# Reading a helical binder on a GGDEF domain

The target is a GGDEF domain-containing protein from Bacteria, possibly a single domain of it. GGDEF domains are best known for making the bacterial signal cyclic di-GMP. The binder is an 85-residue helical miniprotein. Every structure and every binding effect here comes from computation; nothing was measured.

Target sequence: MAQIANLECFKLLIKHEIGELKRIKKDLNLDEHIPGVDNFSIVLLYSEFSLKDYLQSVVSSMRASDIIATLDNFILCLLPGTDKEGGIHLAEGIKDFLGERGYYIVITYPEDGSSYEELMASLELYSSSKGKRVPAL

Starting design: NEDIENLSDEEKYDAKVIAIAFGVKNKRRAKELGKKIDPEKAKKRLLKRALEFLADPENGFEDAVEYLEEHFYDIFKEILEEENQ

Predicted structure:
């Protein structure tokens, strides 16, 4: 079951995870991508329903290492060690609870950016394409 | 008419977000093709295109994203051609 964090802690955990993965790559002398080890995903969920109606279902469907935060009507998920395909798989399992106008976005380090700034810009851009831009993080 | 220098702080922020995000996409595409780009020059060109598009008051952030996605390959090709001059 995932842990719930406030938004400021969620942001700090993302920055920390980037730093950890860069350190692990350097410490292990890895010059190349290592699947399942050197990535993480952020999943943004938007539902047309009230957050309190489905937040606990999302929390209970996730792993203990996963972190959840809320921002306005969005749920944000930090999925350590999860590539884009894995993040999509998780989001697809939840999508029926989001309603017909609900959507998800999956942002993956490093594919969608190698810095916090790049990841957040990608998130803002893709969420806008889905109809509601996430507020600046 | 409106000049890119007269855009609001919000519009300038929007253009920066677009430039950064499409900069990531351009860098990834160049890597896939085994090509080199200067990421700062590419971001600068993307920023200029975003600012020019947003200078039209009828264009919002979503319109700019749609436009740059639609013309992604053409803009990417222009960036590559500048690197090879």

The starting design lays helices 2 and 4 against the target's Glu117–Ser129 helical region and nearby loops. On helix 2, binder Val17, Ile20, Ala21 and Phe22 form a nonpolar strip over target Ala121 and Leu125, with Ile20 also reaching Glu117 and Glu118. Val24 packs on target Asp112, Gly113 and Glu118. Charges frame the strip: binder Asp14 pairs with target Arg133, Lys27 with Glu118, and Arg28 with Glu111 and Asp112. Tyr13 hydrogen-bonds to Glu124. From helix 4, Phe61 packs on Leu125, Ser128 and Arg133, Glu62 hydrogen-bonds to Ser128, and Val65 packs on Leu125. This design is the first incumbent.

## 1. Y13N, D14W, V65L

Affinity of the binder for the target following Y13N, D14W and V65L, with the starting design as reference, is predicted to decrease sharply. The model no longer places the binder confidently, so the new contacts can't be read. At stake are Tyr13's hydrogen bond to target Glu124, Asp14's salt bridge with Arg133 and Val65's packing on Leu125. Tryptophan carries no charge to pair with Arg133, which may contribute. The starting design stays the incumbent.

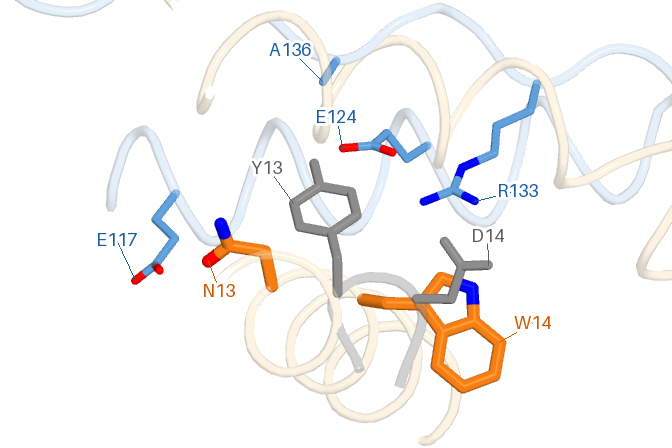
Y13N and D14W laid onto the earlier pose, with the old side chains in gray, the new ones in orange and target Glu117, Glu124, Arg133 and Ala136 in blue. The close-ups each come from a single predicted structure, whose polar contacts are dashed; some don't hold up in repeat predictions, and the text doesn't count them.

## 2. Y13R, K16R, K77L

Per the model, Y13R, K16R and K77L together enhance recognition of the target. Arg13 trades the tyrosine's hydrogen bond for a salt bridge with target Glu124, though it sits close to the like-charged Arg133. Arg16 pairs with Glu117, where Lys16 made no steady contact. Residue 77 touches nothing before or after. Asp14 now lies near Glu124, an unfavorable neighbor. The added positive charge probably suits this acidic patch, but the three mutations are not separated. All three carry forward in the new incumbent.

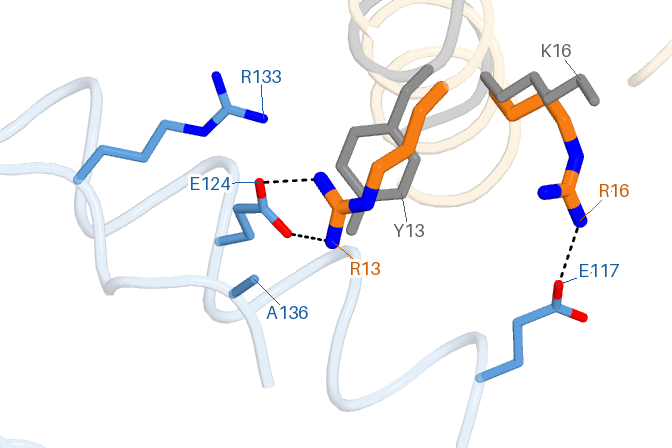
Y13R and K16R beside target Glu117, Glu124, Arg133 and Ala136.

## 3. R16Q, F61L, V65F

The predicted consequence of R16Q, F61L and V65F is severely weakened binding. In the incumbent, Arg16 pairs with target Glu117, Phe61 packs on Leu125, Ser128 and Arg133, and Val65 packs on Leu125. The mutant has no reliable placement. Glutamine is neutral and can't keep the salt bridge, a plausible part of the loss, while the two helix 4 changes remain entangled with it. The incumbent stands.

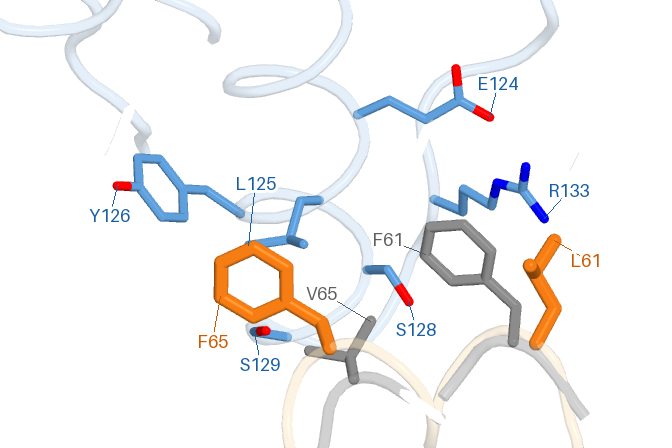
F61L and V65F laid onto the earlier pose, near target Glu124, Leu125, Tyr126, Ser128, Ser129 and Arg133.

## 4. I18V, I20N, F61W

Affinity for the target following I18V, I20N and F61W, relative to the incumbent, is predicted to fall steeply. Ile18 only grazes target Leu125, whereas Ile20 packs on Glu117, Glu118 and Ala121, and Phe61 covers Leu125, Ser128 and Arg133. None of these contacts can be traced in the mutant, whose pose is uncertain. Asparagine puts a polar group into a nonpolar position, which may be costly. The incumbent is unchanged.

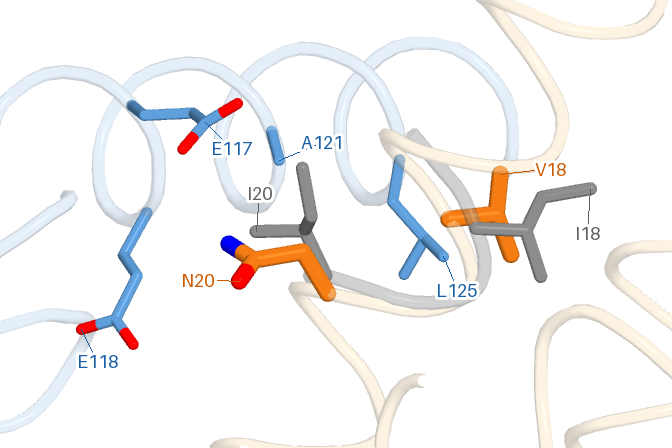
I18V and I20N laid onto the earlier pose, with target Glu117, Glu118, Ala121 and Leu125.

## 5. R13F, D14E, V17F

Per the model, R13F, D14E and V17F together strongly impair recognition of the target. The incumbent's Arg13 pairs with target Glu124, Asp14 with Arg133, and Val17 packs on Ala121 and Glu124. The mutant's docking is too uncertain to show what replaces them. Phenylalanine at 13 has no charge to offer Glu124, a likely handicap, though D14E keeps its charge and V17F adds bulk at the same time. The incumbent remains.

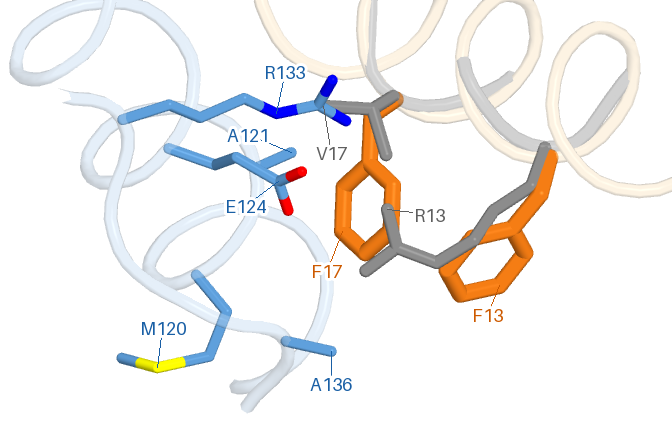
R13F and V17F laid onto the earlier pose, around target Met120, Ala121, Glu124, Arg133 and Ala136.

## 6. R28K, F61L, E62Q

The expected consequence of R28K, F61L and E62Q is much weaker binding. In the incumbent, Arg28 forms a salt bridge with target Asp112, Phe61 packs on Leu125, Ser128 and Arg133, and Glu62 hydrogen-bonds to Ser128. No trustworthy pose emerges for the mutant. Lysine keeps the positive charge, so charge alone doesn't account for the drop; losing the aromatic ring at 61 may matter. The incumbent is kept.

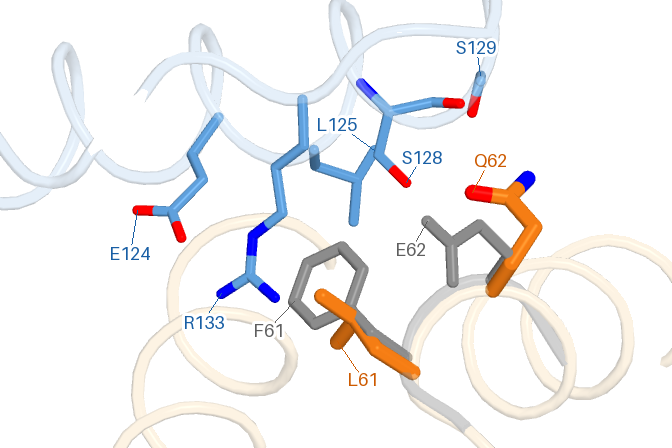
F61L and E62Q laid onto the earlier pose, near target Glu124, Leu125, Ser128, Ser129 and Arg133.

## 7. R28K, F61Y, E62H

Affinity following R28K, F61Y and E62H, with the incumbent as reference, is predicted to decrease by a large margin. The same three contact sites are disturbed: Arg28 at target Asp112, Phe61 over Leu125, Ser128 and Arg133, and Glu62 at Ser128. Again the model can't settle on a placement. Tyrosine preserves the ring but adds a polar hydroxyl, perhaps unwelcome there. The incumbent holds.

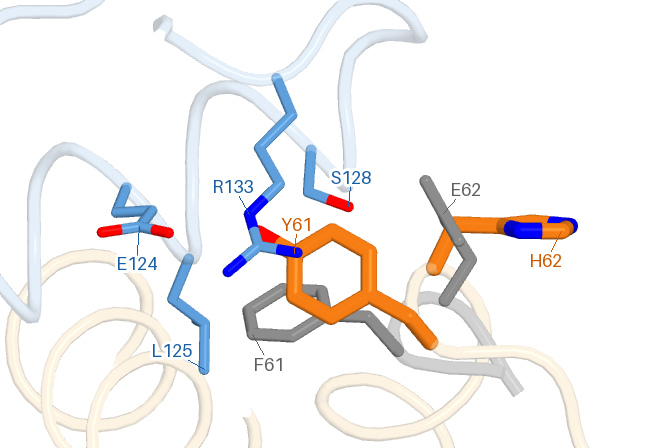
F61Y and E62H laid onto the earlier pose, with target Glu124, Leu125, Ser128 and Arg133.

## 8. A21Y, V24N, V65I

Per the model, A21Y, V24N and V65I together badly impair recognition of the original site, and the binder settles elsewhere on the target. Ala21 had packed on target Ala121 and Leu125; Tyr21 instead meets Leu13 and His16 and hydrogen-bonds to the backbone of Glu17. Val24 gives up Asp112, Gly113 and Glu118, while Asn24 packs on Pro80 and hydrogen-bonds to the backbone of Ser65. Ile65 has only marginal contact with Leu13 and His16. Tyrosine's bulk probably doesn't fit where alanine sat. The incumbent stays.

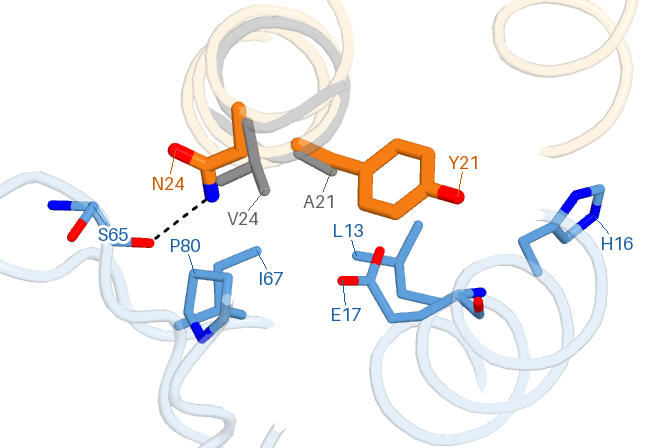
A21Y and V24N in the new pose, with the old binder laid onto it and target Leu13, His16, Glu17, Ser65, Ile67 and Pro80 drawn.

## 9. A21K, F61L, V65P

The modelled consequence of A21K, F61L and V65P is drastically weakened binding. Ala21, Phe61 and Val65 all pack on target Leu125 in the incumbent; Ala21 also touches Ala121, and Phe61 reaches Ser128 and Arg133. The mutant's position on the target is unresolved. Lysine brings charge to a nonpolar contact, and proline tends to disrupt helices, so either could contribute. The incumbent carries on.

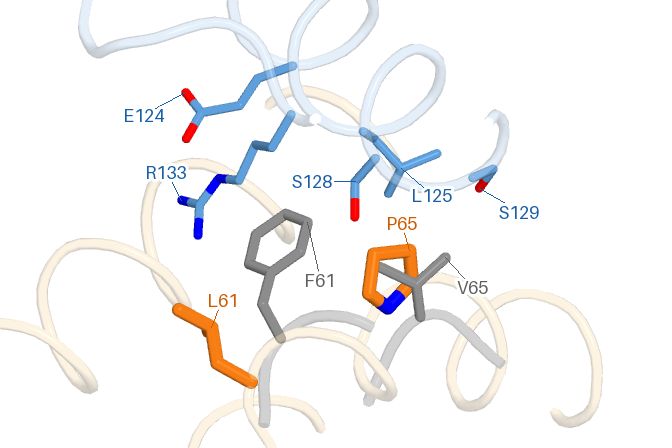
F61L and V65P laid onto the earlier pose, near target Glu124, Leu125, Ser128, Ser129 and Arg133.

## 10. I20T, K44E, V65I

Affinity following I20T, K44E and V65I, relative to the incumbent, is predicted to drop heavily. Yet the contacts look the same: Thr20 still packs on target Glu117, Glu118 and Ala121, Ile65 still packs on Leu125, and residue 44 touches nothing steadily in either design. The contact pattern therefore doesn't explain the result. Threonine is smaller and more polar than isoleucine, which may make its packing poorer. The incumbent is retained.

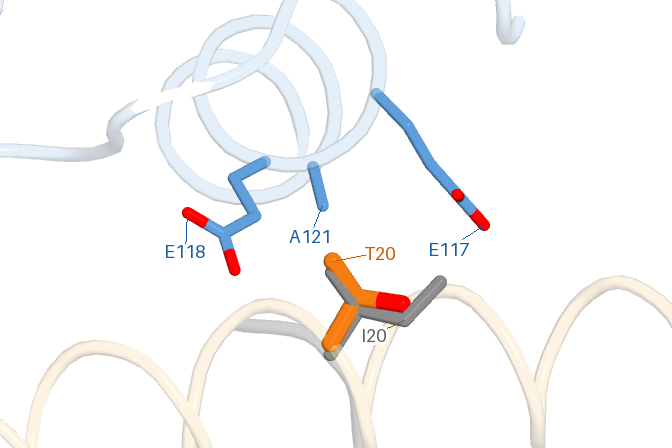
I20T against target Glu117, Glu118 and Ala121.

## 11. V24A, R28N, F61V

Per the model, V24A, R28N and F61V together greatly impair recognition of the target. In the incumbent, Val24 packs on target Asp112, Gly113 and Glu118, Arg28 pairs with Asp112, and Phe61 covers Leu125, Ser128 and Arg133. The mutant yields no dependable pose. All three replacements are smaller, and asparagine is also uncharged, so lost packing and a lost salt bridge are both plausible causes. The incumbent persists.

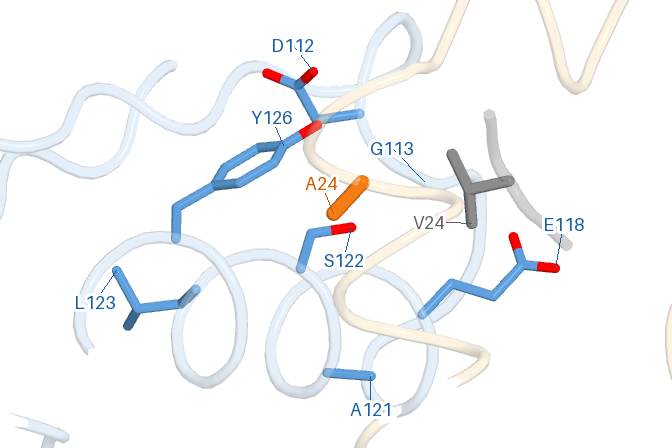
V24A laid onto the earlier pose, with target Asp112, Gly113, Glu118, Ala121, Ser122, Leu123 and Tyr126.

## 12. I20R, A21V, F22H

The predicted consequence of I20R, A21V and F22H is profoundly weakened binding. These neighbors form the nonpolar strip: Ile20 on target Glu117, Glu118 and Ala121, Ala21 on Ala121 and Leu125, and Phe22 on Leu125. With the mutations, the model loses its confident docking. Arginine at 20 would have acidic neighbors, but its charge probably sits poorly in greasy packing. The incumbent is not replaced.

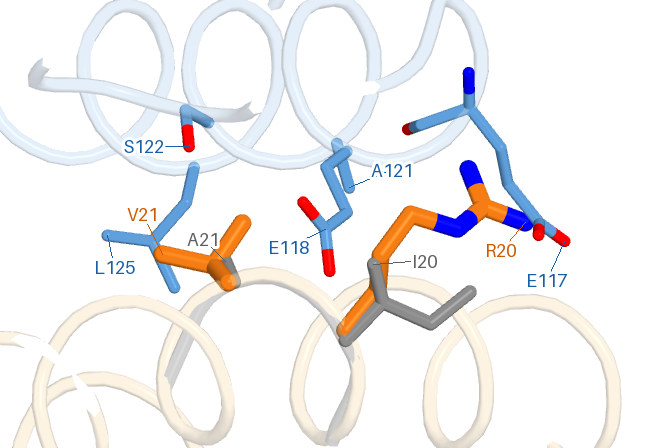
I20R and A21V laid onto the earlier pose, near target Glu117, Glu118, Ala121, Ser122 and Leu125.

## 13. F22P, R28M, F61R

Affinity following F22P, R28M and F61R, against the incumbent, is expected to fall dramatically. Phe22 packs on target Leu125, Arg28 pairs with Asp112, and Phe61 packs on Leu125, Ser128 and Arg133. The mutant has no clear binding mode. Arg61 would bring positive charge toward target Arg133, a likely source of repulsion, but F22P and R28M change at once. The incumbent stays in place.

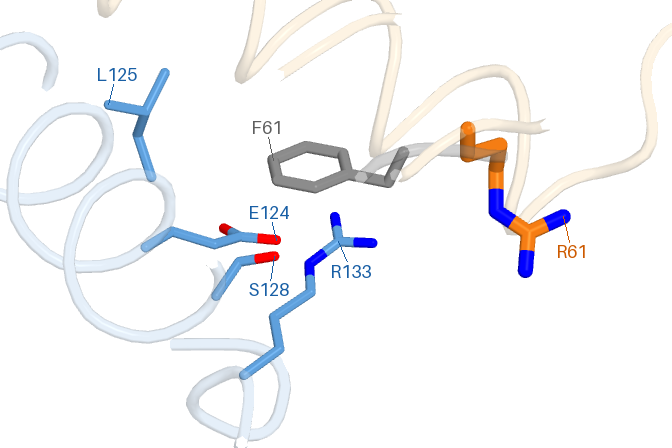
F61R laid onto the earlier pose, beside target Glu124, Leu125, Ser128 and Arg133.

## 14. V24M, K27T, R28N

Per the model, V24M, K27T and R28N together severely impair recognition of the target. The incumbent's Val24 packs on target Asp112, Gly113 and Glu118, Lys27 pairs with Glu118, and Arg28 with Asp112. The mutant's pose is not reliable enough to compare. Two positive charges facing an acidic loop and helix disappear, probably a substantial loss. The incumbent is unaltered.

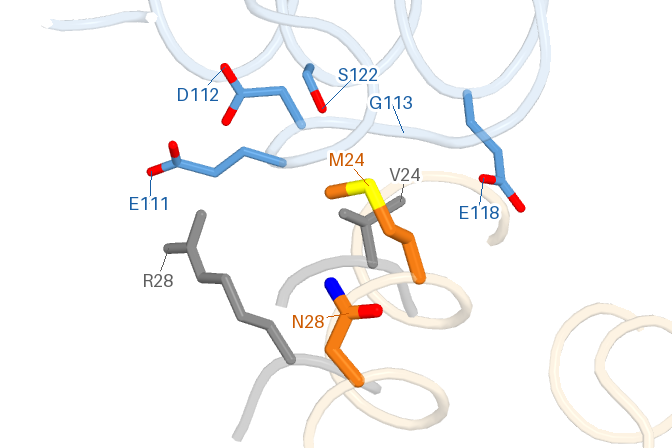
V24M and R28N near target Glu111, Asp112, Gly113, Glu118 and Ser122.

## 15. V17E, I20V, K27A

The computed consequence of V17E, I20V and K27A is far weaker binding. Val17 packs on target Ala121 and Glu124, Ile20 on Glu117, Glu118 and Ala121, and Lys27 pairs with Glu118. What the mutant does instead is unclear, as its placement is uncertain. Glutamate at 17 would face target Glu124, so like-charge repulsion is a reasonable suspect. The incumbent remains the reference.

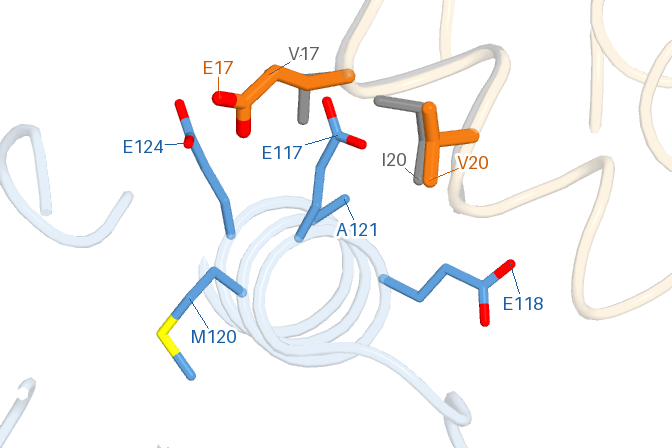
V17E and I20V laid onto the earlier pose, with target Glu117, Glu118, Met120, Ala121 and Glu124.

## 16. I18V, K27A, R28H

Affinity following I18V, K27A and R28H, with the incumbent as reference, is predicted to decrease markedly, again by a large step. Ile18 contributes only a fleeting touch on target Leu125, while Lys27 and Arg28 hold salt bridges with Glu118 and Asp112. The model finds no secure pose for the mutant. Alanine can't pair with Glu118, and histidine is a weaker stand-in for arginine's charge, which may explain the loss. The incumbent survives.

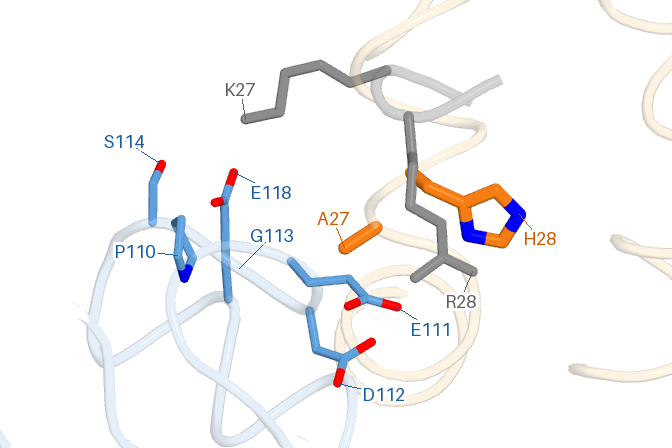
K27A and R28H laid onto the earlier pose, near target Pro110, Glu111, Asp112, Gly113, Ser114 and Glu118.

## 17. N6E, N26F, A64G

Per the model, N6E, N26F and A64G together enhance recognition of the target. None of the three residues makes a steady target contact before or after. Elsewhere, binder Lys25 now packs on target Tyr126, and Asp14 no longer sits close to like-charged Glu124. Relief of that repulsion may help, but the contacts don't show which mutation is responsible. All three carry forward, on top of Y13R, K16R and K77L.

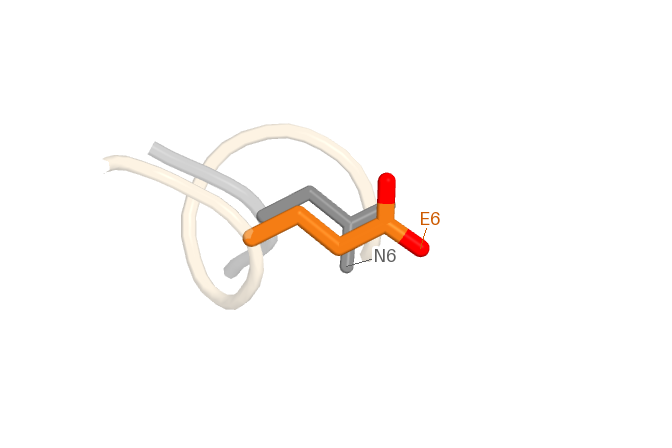
N6E on helix 1, with no target residue close enough to be drawn.

## The best design

The best design overall is this last mutant, with six mutations from the start. It is predicted to bind far better than the starting design, and its modelled interface is confident.

Final design: NEDIEELSDEEKRDARVIAIAFGVKFKRRAKELGKKIDPEKAKKRLLKRALEFLADPENGFEDGVEYLEEHFYDIFLEILEEENQ

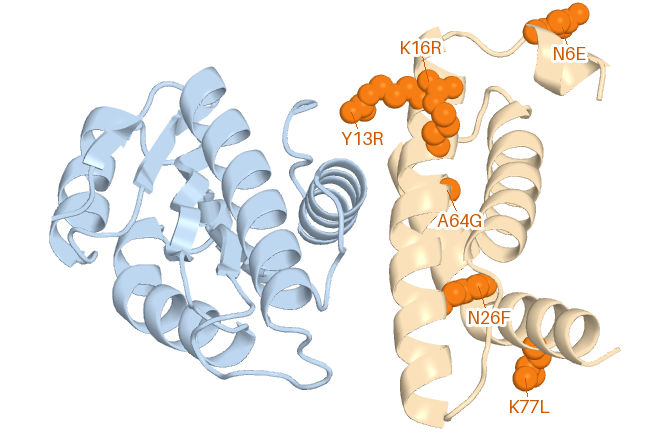
The whole final complex, with the target in pale blue, the binder in pale orange and the side chains that differ from the start as orange spheres.

## What this target wants from a binder

The predictions favor a nonpolar strip on helix 2, flanked by charges that complement the target. Val17, Ile20, Ala21, Phe22 and Val24 cover target Ala121, Leu125 and the Asp112–Gly113 loop. Every replacement tried at these positions comes with a large predicted loss, whether polar, charged, smaller or bulkier. Since each was tested alongside other mutations, the safest reading is to keep these side chains, not that each is proven essential.

Around the strip, positive charge belongs opposite the target's acids: Arg13 at Glu124, Lys27 at Glu118 and Arg28 at Asp112. Lysine at 28 appears only in losing combinations, so arginine is the better-supported choice. Asp14 suits target Arg133. Arg16 arrives with a gain, but its salt bridge is not among the final design's steady contacts, so its value is less certain.

On helix 4, Phe61 and Val65 are best left alone. Leucine, valine, tyrosine, tryptophan and arginine at 61 all accompany large losses, though never in isolation. Avoid negative charge facing Glu124, positive charge facing Arg133, and polar groups within the nonpolar strip. Finally, residues away from the interface deserve attention too: the N6E, N26F and A64G set improves the prediction without touching the target.